User: The target is an FMN dependent NADH:quinone oxidoreductase from Pseudonocardiaceae.

Target sequence: MTLLRIDTSVRRQGSVSRELADVFADAWPEEEIVRRDLTACPDLHATWQDAVAAGFLPEEQRTPAMRAAKAAATELADEALAAREIAVAAPLYNFGAPATLKSWIDLLITDPRFDPRHTPQGQALAGVPVTLLIARGGGYRPGTPREGWDHATPYLRRIFGDLFGAEVTVIAAELTAVEFDPSMAALRPQAAASRAEARSTAATVAAQHAARRGRERVLVEPSGNRR

Starting minibinder: SQAEMDEQAIKGLLKQIQEVLKADLDPEEKAQKVLNASENLFLVANKESFEKFMKVRRSLGSGMSAKKKTKKLKKFVVKWAKENGKDTSGF

The two are predicted to dock like this:
Amino acid sequence: MTLLRIDTSVRRQGSVSRELADVFADAWPEEEIVRRDLTACPDLHATWQDAVAAGFLPEEQRTPAMRAAKAAATELADEALAAREIAVAAPLYNFGAPATLKSWIDLLITDPRFDPRHTPQGQALAGVPVTLLIARGGGYRPGTPREGWDHATPYLRRIFGDLFGAEVTVIAAELTAVEFDPSMAALRPQAAASRAEARSTAATVAAQHAARRGRERVLVEPSGNRR
Amino acid sequence: SQAEMDEQAIKGLLKQIQEVLKADLDPEEKAQKVLNASENLFLVANKESFEKFMKVRRSLGSGMSAKKKTKKLKKFVVKWAKENGKDTSGF
Repeated sequence: MTLLRIDTSVRRQGSVSRELADVFADAWPEEEIVRRDLTACPDLHATWQDAVAAGFLPEEQRTPAMRAAKAAATELADEALAAREIAVAAPLYNFGAPATLKSWIDLLITDPRFDPRHTPQGQALAGVPVTLLIARGGGYRPGTPREGWDHATPYLRRIFGDLFGAEVTVIAAELTAVEFDPSMAALRPQAAASRAEARSTAATVAAQHAARRGRERVLVEPSGNRR
Repeated sequence: SQAEMDEQAIKGLLKQIQEVLKADLDPEEKAQKVLNASENLFLVANKESFEKFMKVRRSLGSGMSAKKKTKKLKKFVVKWAKENGKDTSGF
């Protein structure tokens, strides 16, 4: 039983999305966490190009680079399919999802198990809890000038929820740019409140999911060590 | 509450603008700091005020001196603050 944890923030220190993922993942034993840091992956976009090209060719015509790209896509797909839960930690970059996260999604879709044309009734993550842990540098809440400017969260809900069939939960902290923007000094209390609420929600959601997993072991245990 | 948090942020941002205006800063640095704090102020305030601010921001042409930019920003902020019942005695 594993948690797949996806990190995307380019910041190693002061990353609110990584912090929220730490809070969420604290409900899991370390040995059950599969960590996929997209900032440490090889060029995912180049890999995606080779994987797409391979899909148009018979196996005997594929180059070594195309075969390696298909293997990489299969490995990422295997990780996601083996997970009991997935946590995706992402900042907003330029109102959208990080480029590496988009490339990871595109690469997953090159696998037939994630391709809607090959699995129209069996969505790849059907019933899998996916928690999106989002850090927004500015404020985007309803009634404020940037309402509707977050293009990352609706996109990710579409992908994980509608396309892959996951049970999506969104947890967001706003005004996170106070960590490095002195012009936002007066906003530090509001940012702290948003961050504290996001941390509390992450801990609560993680605990609720852990309780659900515990009930599943009681209800569906055909042998004492199967879960 | 969110409304209380917004009110405190507005007060804090107005104070921050006042302090930058009083500070002994390079004119270009002062103009940039006033601009940034003003943008944060109107992002907290409301959409209508932010849209009016963006018109002022667009009017700050590349040929305008930093001192003129600062004066124009200050004038807009003070006018807005008075119209919205905020304390302007520190400006």

Advisor: All structures and binding changes here are computational predictions rather than experimental observations.

User: What do M5Y, D6L and V44I do to the binder? M5 rests against target Q190 and A193, D6 forms a salt bridge with target R141 and a hydrogen bond with Q190, and V44 grazes target L187.

Advisor: They are predicted to diminish binding, so the starting design remains the incumbent. Y5 keeps the methionine's partners and I44 packs against target L187, but L6 has no steady contact. Losing the aspartate's charge pairing may outweigh the added packing.

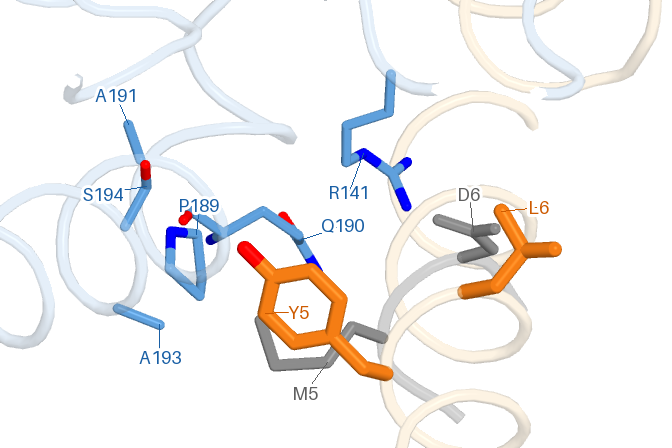
M5Y and D6L near target R141, Q190 and A193, with old side chains gray, new ones orange and target residues blue. Dashes in these pictures mark polar contacts in a single prediction; a bond that most other predictions lack is treated as absent in the text.

User: How about A9S, Q16N, N36S and L43I? Binder Q16 hydrogen-bonds to the backbone of target S183 and A186, N36 touches S183, L43 lies against target P145 and R146, and A9 brushes A186, L187 and Q190.

Advisor: This variant is far less likely to bind, by the model, and has no reliable placement on the target. Asparagine may be too short to reach glutamine's backbone partners, though any of the mutations could contribute.

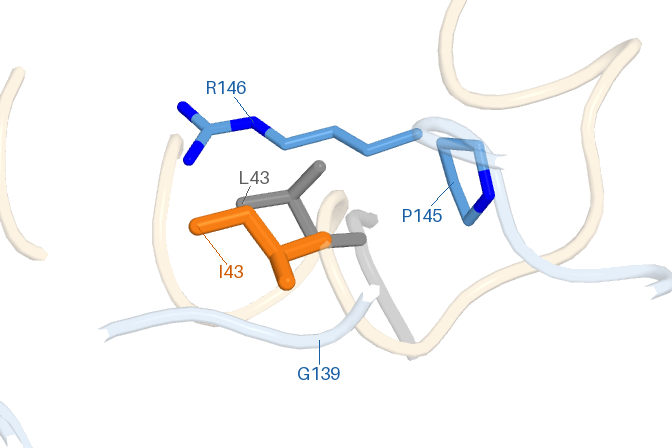
L43I beside target P145 and R146.

User: And D6E alone, at the aspartate that pairs with target R141 and Q190?

Advisor: It is predicted to diminish binding. E6 keeps the negative charge but loses the salt bridge and only skims target Q190. The extra methylene probably misplaces the carboxylate, so length seems to matter as well as charge.

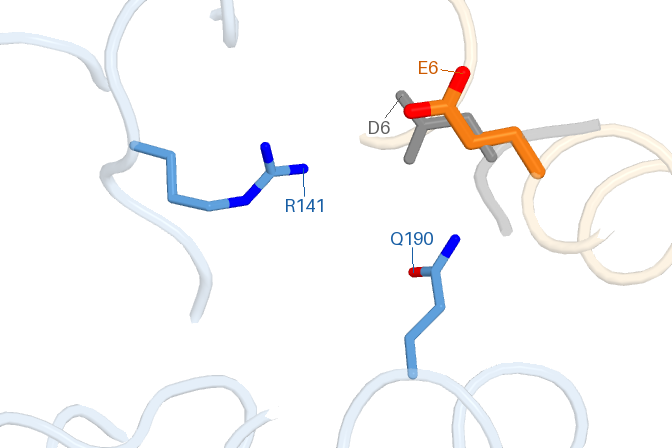
D6E near target R141 and Q190.

User: What about Q2Y, L13K and N36I? Binder Q2 leans on target R141, L13 on A186 and L187, and N36 on S183.

Advisor: By the model, this combination is much less likely to bind, and its position is uncertain. Lysine would bring a charge to the nonpolar patch under binder L13, a plausible but untested explanation.

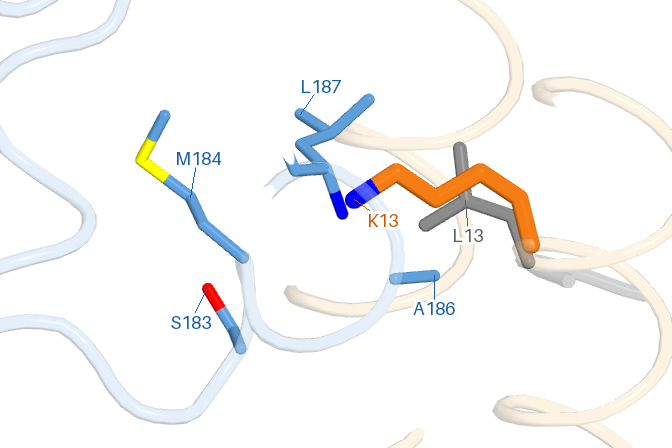
L13K, overlaid on the earlier design's pose, near target A186 and L187.

User: What does N40Q do? Binder N40, in helix 2, hydrogen-bonds to target S183, including its backbone, and packs against L187.

Advisor: It is predicted to boost binding, and this variant becomes the incumbent. Q40 gives up those contacts to lie against target S183 and M184, while binder Q16 gains a hydrogen bond to the backbone of target P182. The longer neutral amide may fit this loop better.

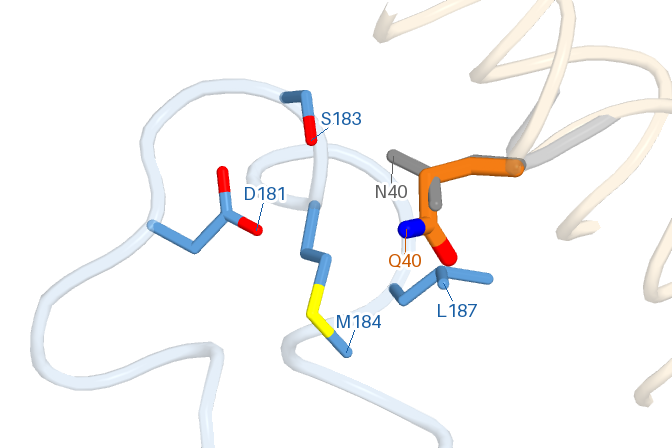
N40Q among target D181, S183, M184 and L187.

User: And Q40K, replacing that glutamine against target S183 and M184?

Advisor: Predicted binding diminishes sharply. K40 keeps the packing and even forms a salt bridge with target D181, although binder Q16 loses its bond to target P182. The contacts hardly explain so large a drop; perhaps stripping water from the charge costs more than the pairing repays.

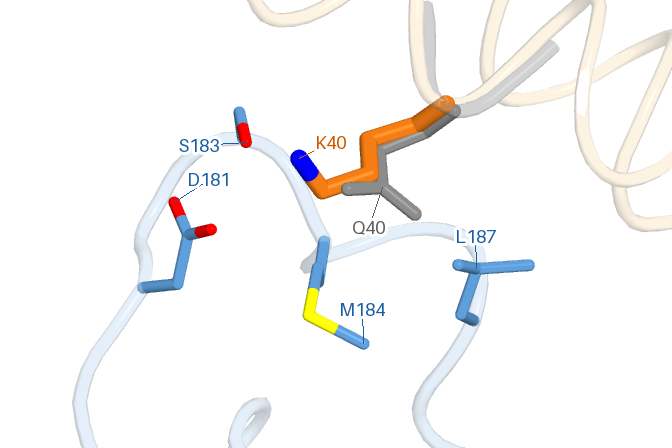
Q40K among target D181, S183, M184 and L187.

User: What about K55A? This lysine in the binder's helix 3 has no lasting target contact.

Advisor: Predicted binding is essentially unchanged, and the incumbent stays. A55 makes no steady contact either, so the target probably has little use for this side chain.

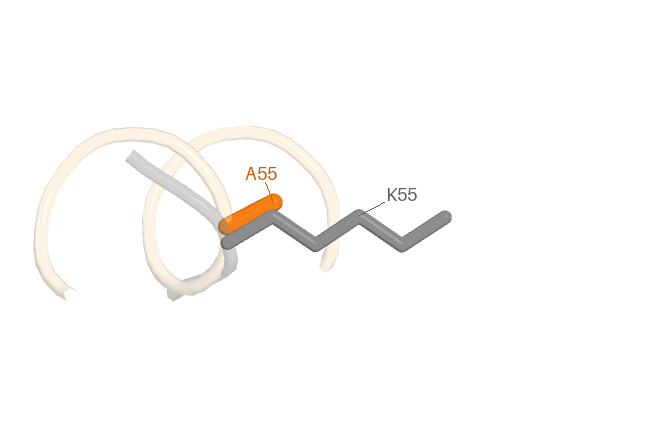
K55A, with no target residue close enough to draw.

User: How do A9E, L13Y, F42L and K47A fare? In the incumbent, A9 touches target Q190, L13 covers A186 and L187, and F42 and K47 just reach P145.

Advisor: The variant is far less likely to bind, by the model, which finds no convincing arrangement for it. Larger side chains at binder positions 9 and 13 may crowd the target helix, though neither is tested alone.

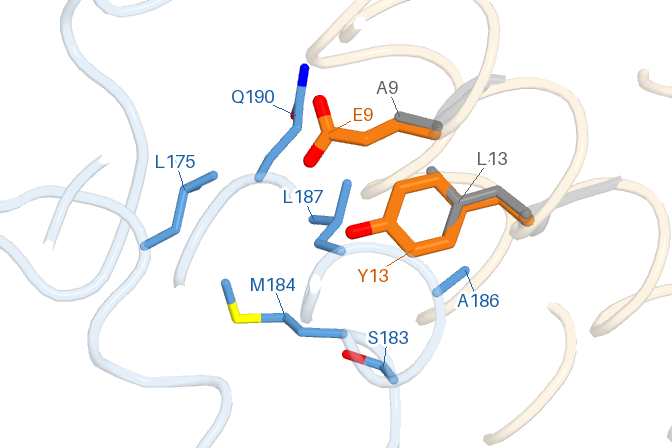
L13Y and A9E, overlaid on the earlier design's pose, near target A186, L187 and Q190.

User: What about A3E, K33A, E51K and M54Q? None of these binder residues is in steady contact with the target.

Advisor: Together they are predicted to boost binding, and all join the incumbent. The new residues also stay off the interface, but binder K47 now lies against target G143 and T144 and forms a salt bridge with E147. The effect seems indirect: E51K, for instance, removes an acid that could compete for K47, but no single mutation can be credited.

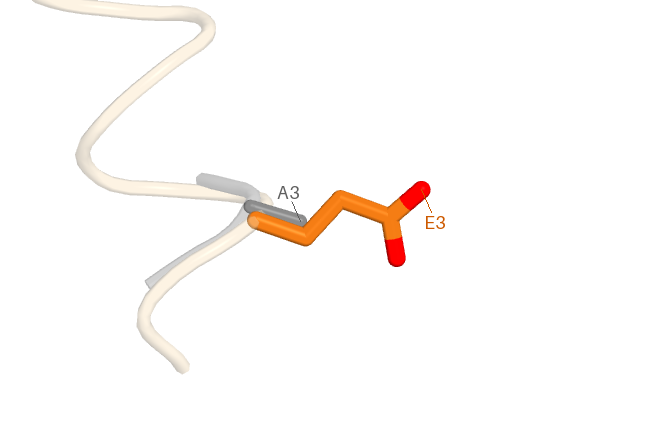
A3E, with no target residue close enough to draw.

User: And L13I, L43A and F50M? Binder L13 contacts target A186 and L187, L43 contacts P145 and R146, and F50 rests on P145.

Advisor: These are predicted to diminish binding greatly. I13 keeps target L187 but loses A186, A43 only grazes T144 and P145, and M50 still meets P145. Thinner hydrophobic packing on both the target's helix and its loop is the likely cost.

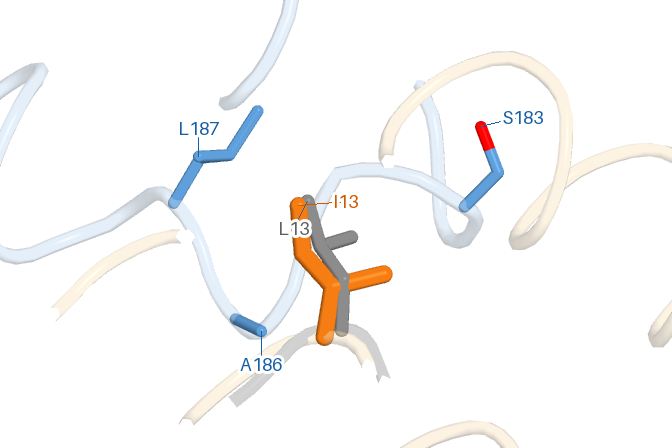
L13I near target S183, A186 and L187.

User: What happens with D6E, A9V, L13H and F50Y? The original residues meet target R141, Q190, the A186 and L187 patch, and P145, respectively.

Advisor: By the model, the result is much less likely to bind, and no dependable complex emerges. D6E is already unfavorable alone, and histidine may be too polar to stand in for binder L13.

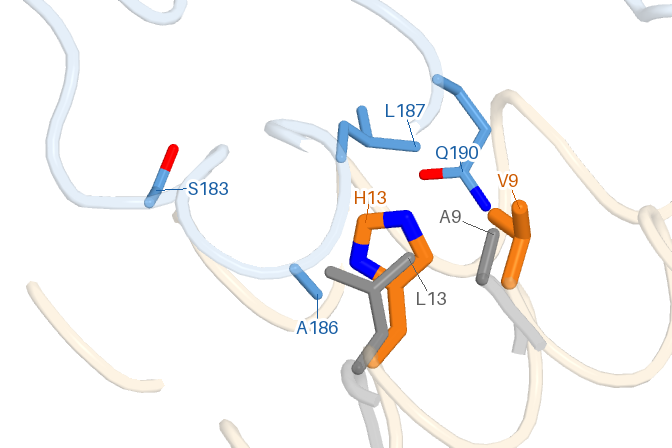
L13H and A9V near target A186, L187 and Q190.

User: How about A37S, Q40Y, N46F and K47S? Binder A37 brushes target S183, Q40 lies on S183 and M184, N46 brushes P145, and K47 touches G143 and T144 while pairing with E147.

Advisor: A steep fall in binding is predicted, with no clear docking position. Serine cannot replace the binder lysine's salt bridge, and the new aromatic rings may be hard to accommodate.

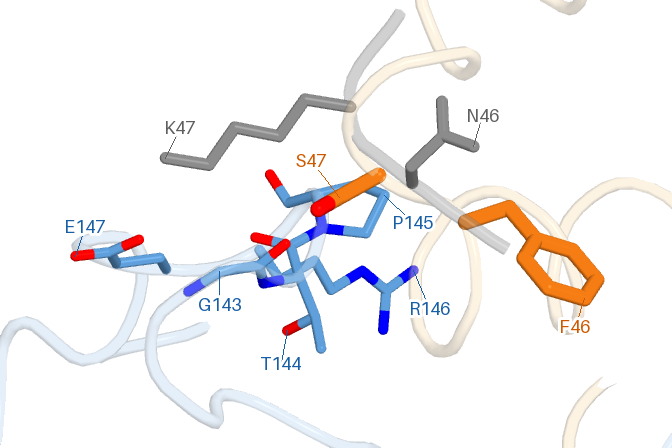
K47S and N46F, overlaid on the earlier design's pose, near target T144, P145 and E147.

User: What do V20L, A37S and V56L do? Binder V20 and V56 have no steady target contact, and A37 grazes target S183.

Advisor: This variant is more likely to bind, by the model, and takes over as incumbent. The leucines stay off the interface, S37 still only grazes target S183, and binder Q16 loses its bond to target P182. These contacts don't explain the gain; the leucines might improve packing within the binder.

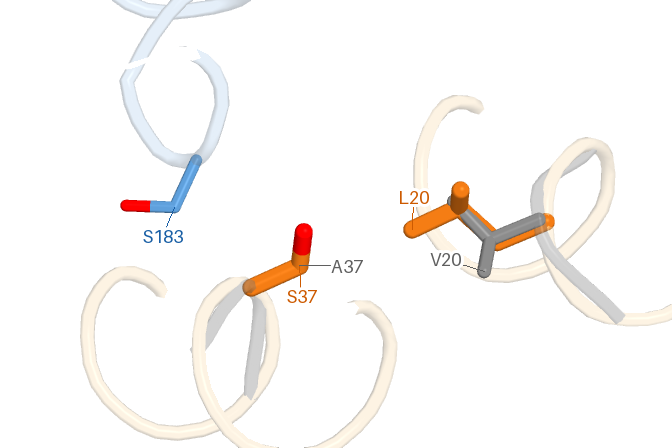
A37S and V20L, with target S183.

User: And Q40E, F42K, L43R and F50L? Binder Q40 now hydrogen-bonds to target S183 as well as packing against it and M184. L43 leans on target R146, while F50 rests on P145 and F42 skims it.

Advisor: They are predicted to diminish binding severely, leaving the placement unresolved. Like charges may be responsible: binder E40 would sit near target D181, and binder R43 near target R146.

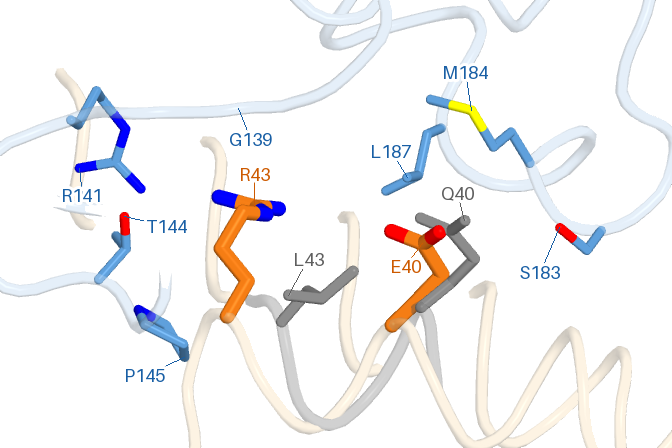
Q40E and L43R, overlaid on the earlier design's pose, near target R141, P145, S183 and M184.

User: What about Q8L, Q40I and K47D? Binder Q8 barely reaches target Q190, Q40 holds S183 and M184, and K47 touches T144 and pairs with E147.

Advisor: The model makes this variant far less likely to bind. L8 remains peripheral, I40 adds packing on target L187 but cannot keep the hydrogen bond to S183, and D47 merely brushes P145. Reversing the charge beside target E147 probably hurts, as may losing the amide.

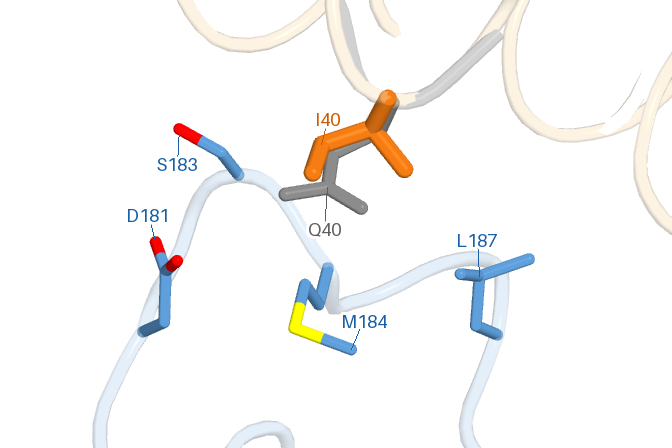
Q40I among target D181, S183, M184 and L187.

User: How do A9H, G12M, F42D and N46L turn out? Binder A9 sits against target Q190, G12 skims A186, and F42 and N46 skim P145.

Advisor: Predicted binding diminishes heavily, and no trustworthy pose is found. The tiny residues at binder positions 9 and 12 may let helix 1 approach closely, while F42D could disturb the binder's own hydrophobic packing.

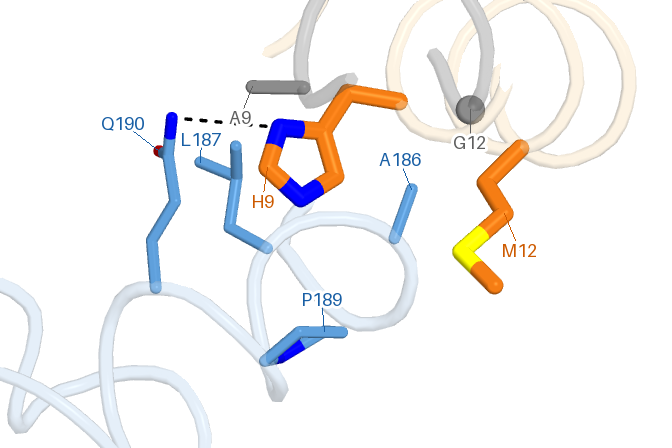
A9H and G12M near target A186, L187 and Q190.

User: And Q8W, L13W and V44T? Binder L13 covers target A186 and L187, while Q8 and V44 lightly touch Q190 and L187, respectively.

Advisor: This set is much less likely to bind, by the model, with no well-defined complex. Tryptophan is hydrophobic but may be too bulky for the space binder L13 fills.

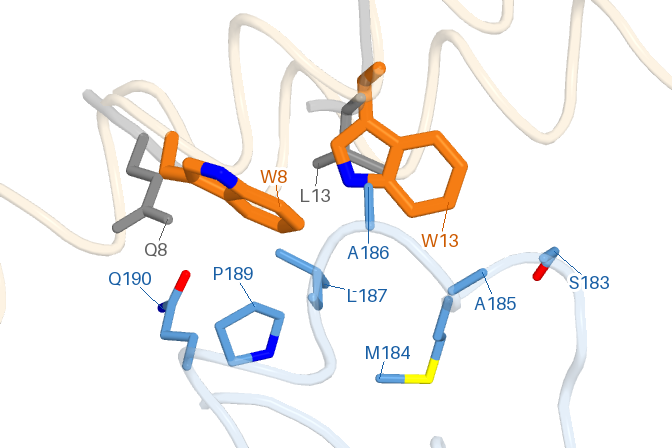
L13W and Q8W near target A186, L187 and Q190.

User: What about Q8Y, Q16D, Q40M and V44L? Binder Q16 bonds to the backbone of target S183 and A186, Q40 holds S183 and M184, and Q8 and V44 graze Q190 and L187.

Advisor: They are predicted to diminish binding by a wide margin. Y8 gains packing on target P189 and L44 on L187, but D16 loses the backbone bonds, and M40 packs without bonding to S183. The added nonpolar contact apparently cannot make up for the glutamines' hydrogen bonds.

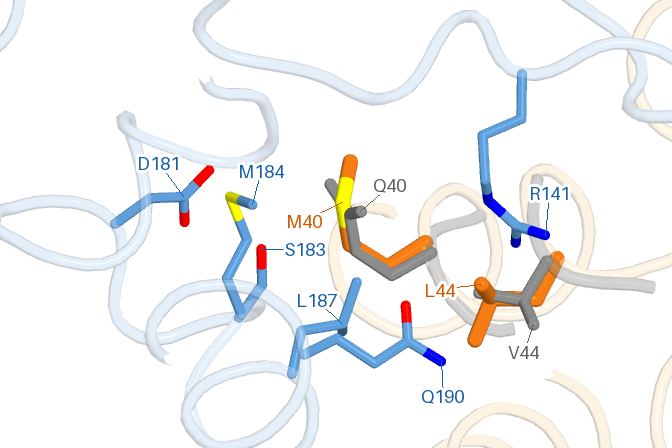
Q40M and V44L near target S183, M184 and L187.

User: Which design comes out best overall?

Advisor: The incumbent carrying A3E, V20L, K33A, A37S, N40Q, E51K, M54Q and V56L. By the model, it is far more likely to bind than the starting design, and its interface is confidently predicted.

Final sequence: SQEEMDEQAIKGLLKQIQELLKADLDPEEKAQAVLNSSEQLFLVANKESFKKFQKLRRSLGSGMSAKKKTKKLKKFVVKWAKENGKDTSGF

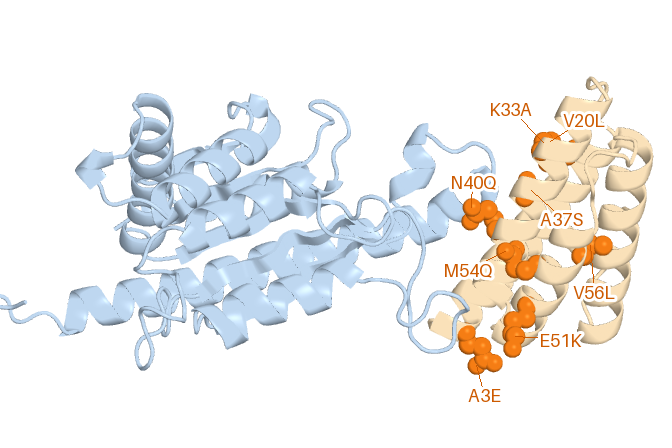
The whole final complex, with the target pale blue, the binder pale orange and side chains that differ from the start as orange spheres.

User: What does this target want from a binder?

Advisor: Along binder helix 1, the predictions favor aspartate at 6 for target R141, with Q2 alongside, and M5 and a small A9 against target Q190. They favor leucine at 13 on target A186 and L187, and glutamine at 16 to reach the backbone of S183 and A186. In helix 2, a neutral glutamine at 40 suits target S183 and M184. The target's other loop is held by binder L43 on R146, F50 on P145 and a positive K47 paired with E147.

The predictions argue against glutamate at binder position 6 and lysine at 40, each tested alone. Less certainly, since these mutations come in groups, they disfavor replacing L13, shortening Q16, enlarging A9 or G12, shrinking L43 and removing the positive charge at 47. With those contact residues preserved, positions off the interface can still improve predicted binding.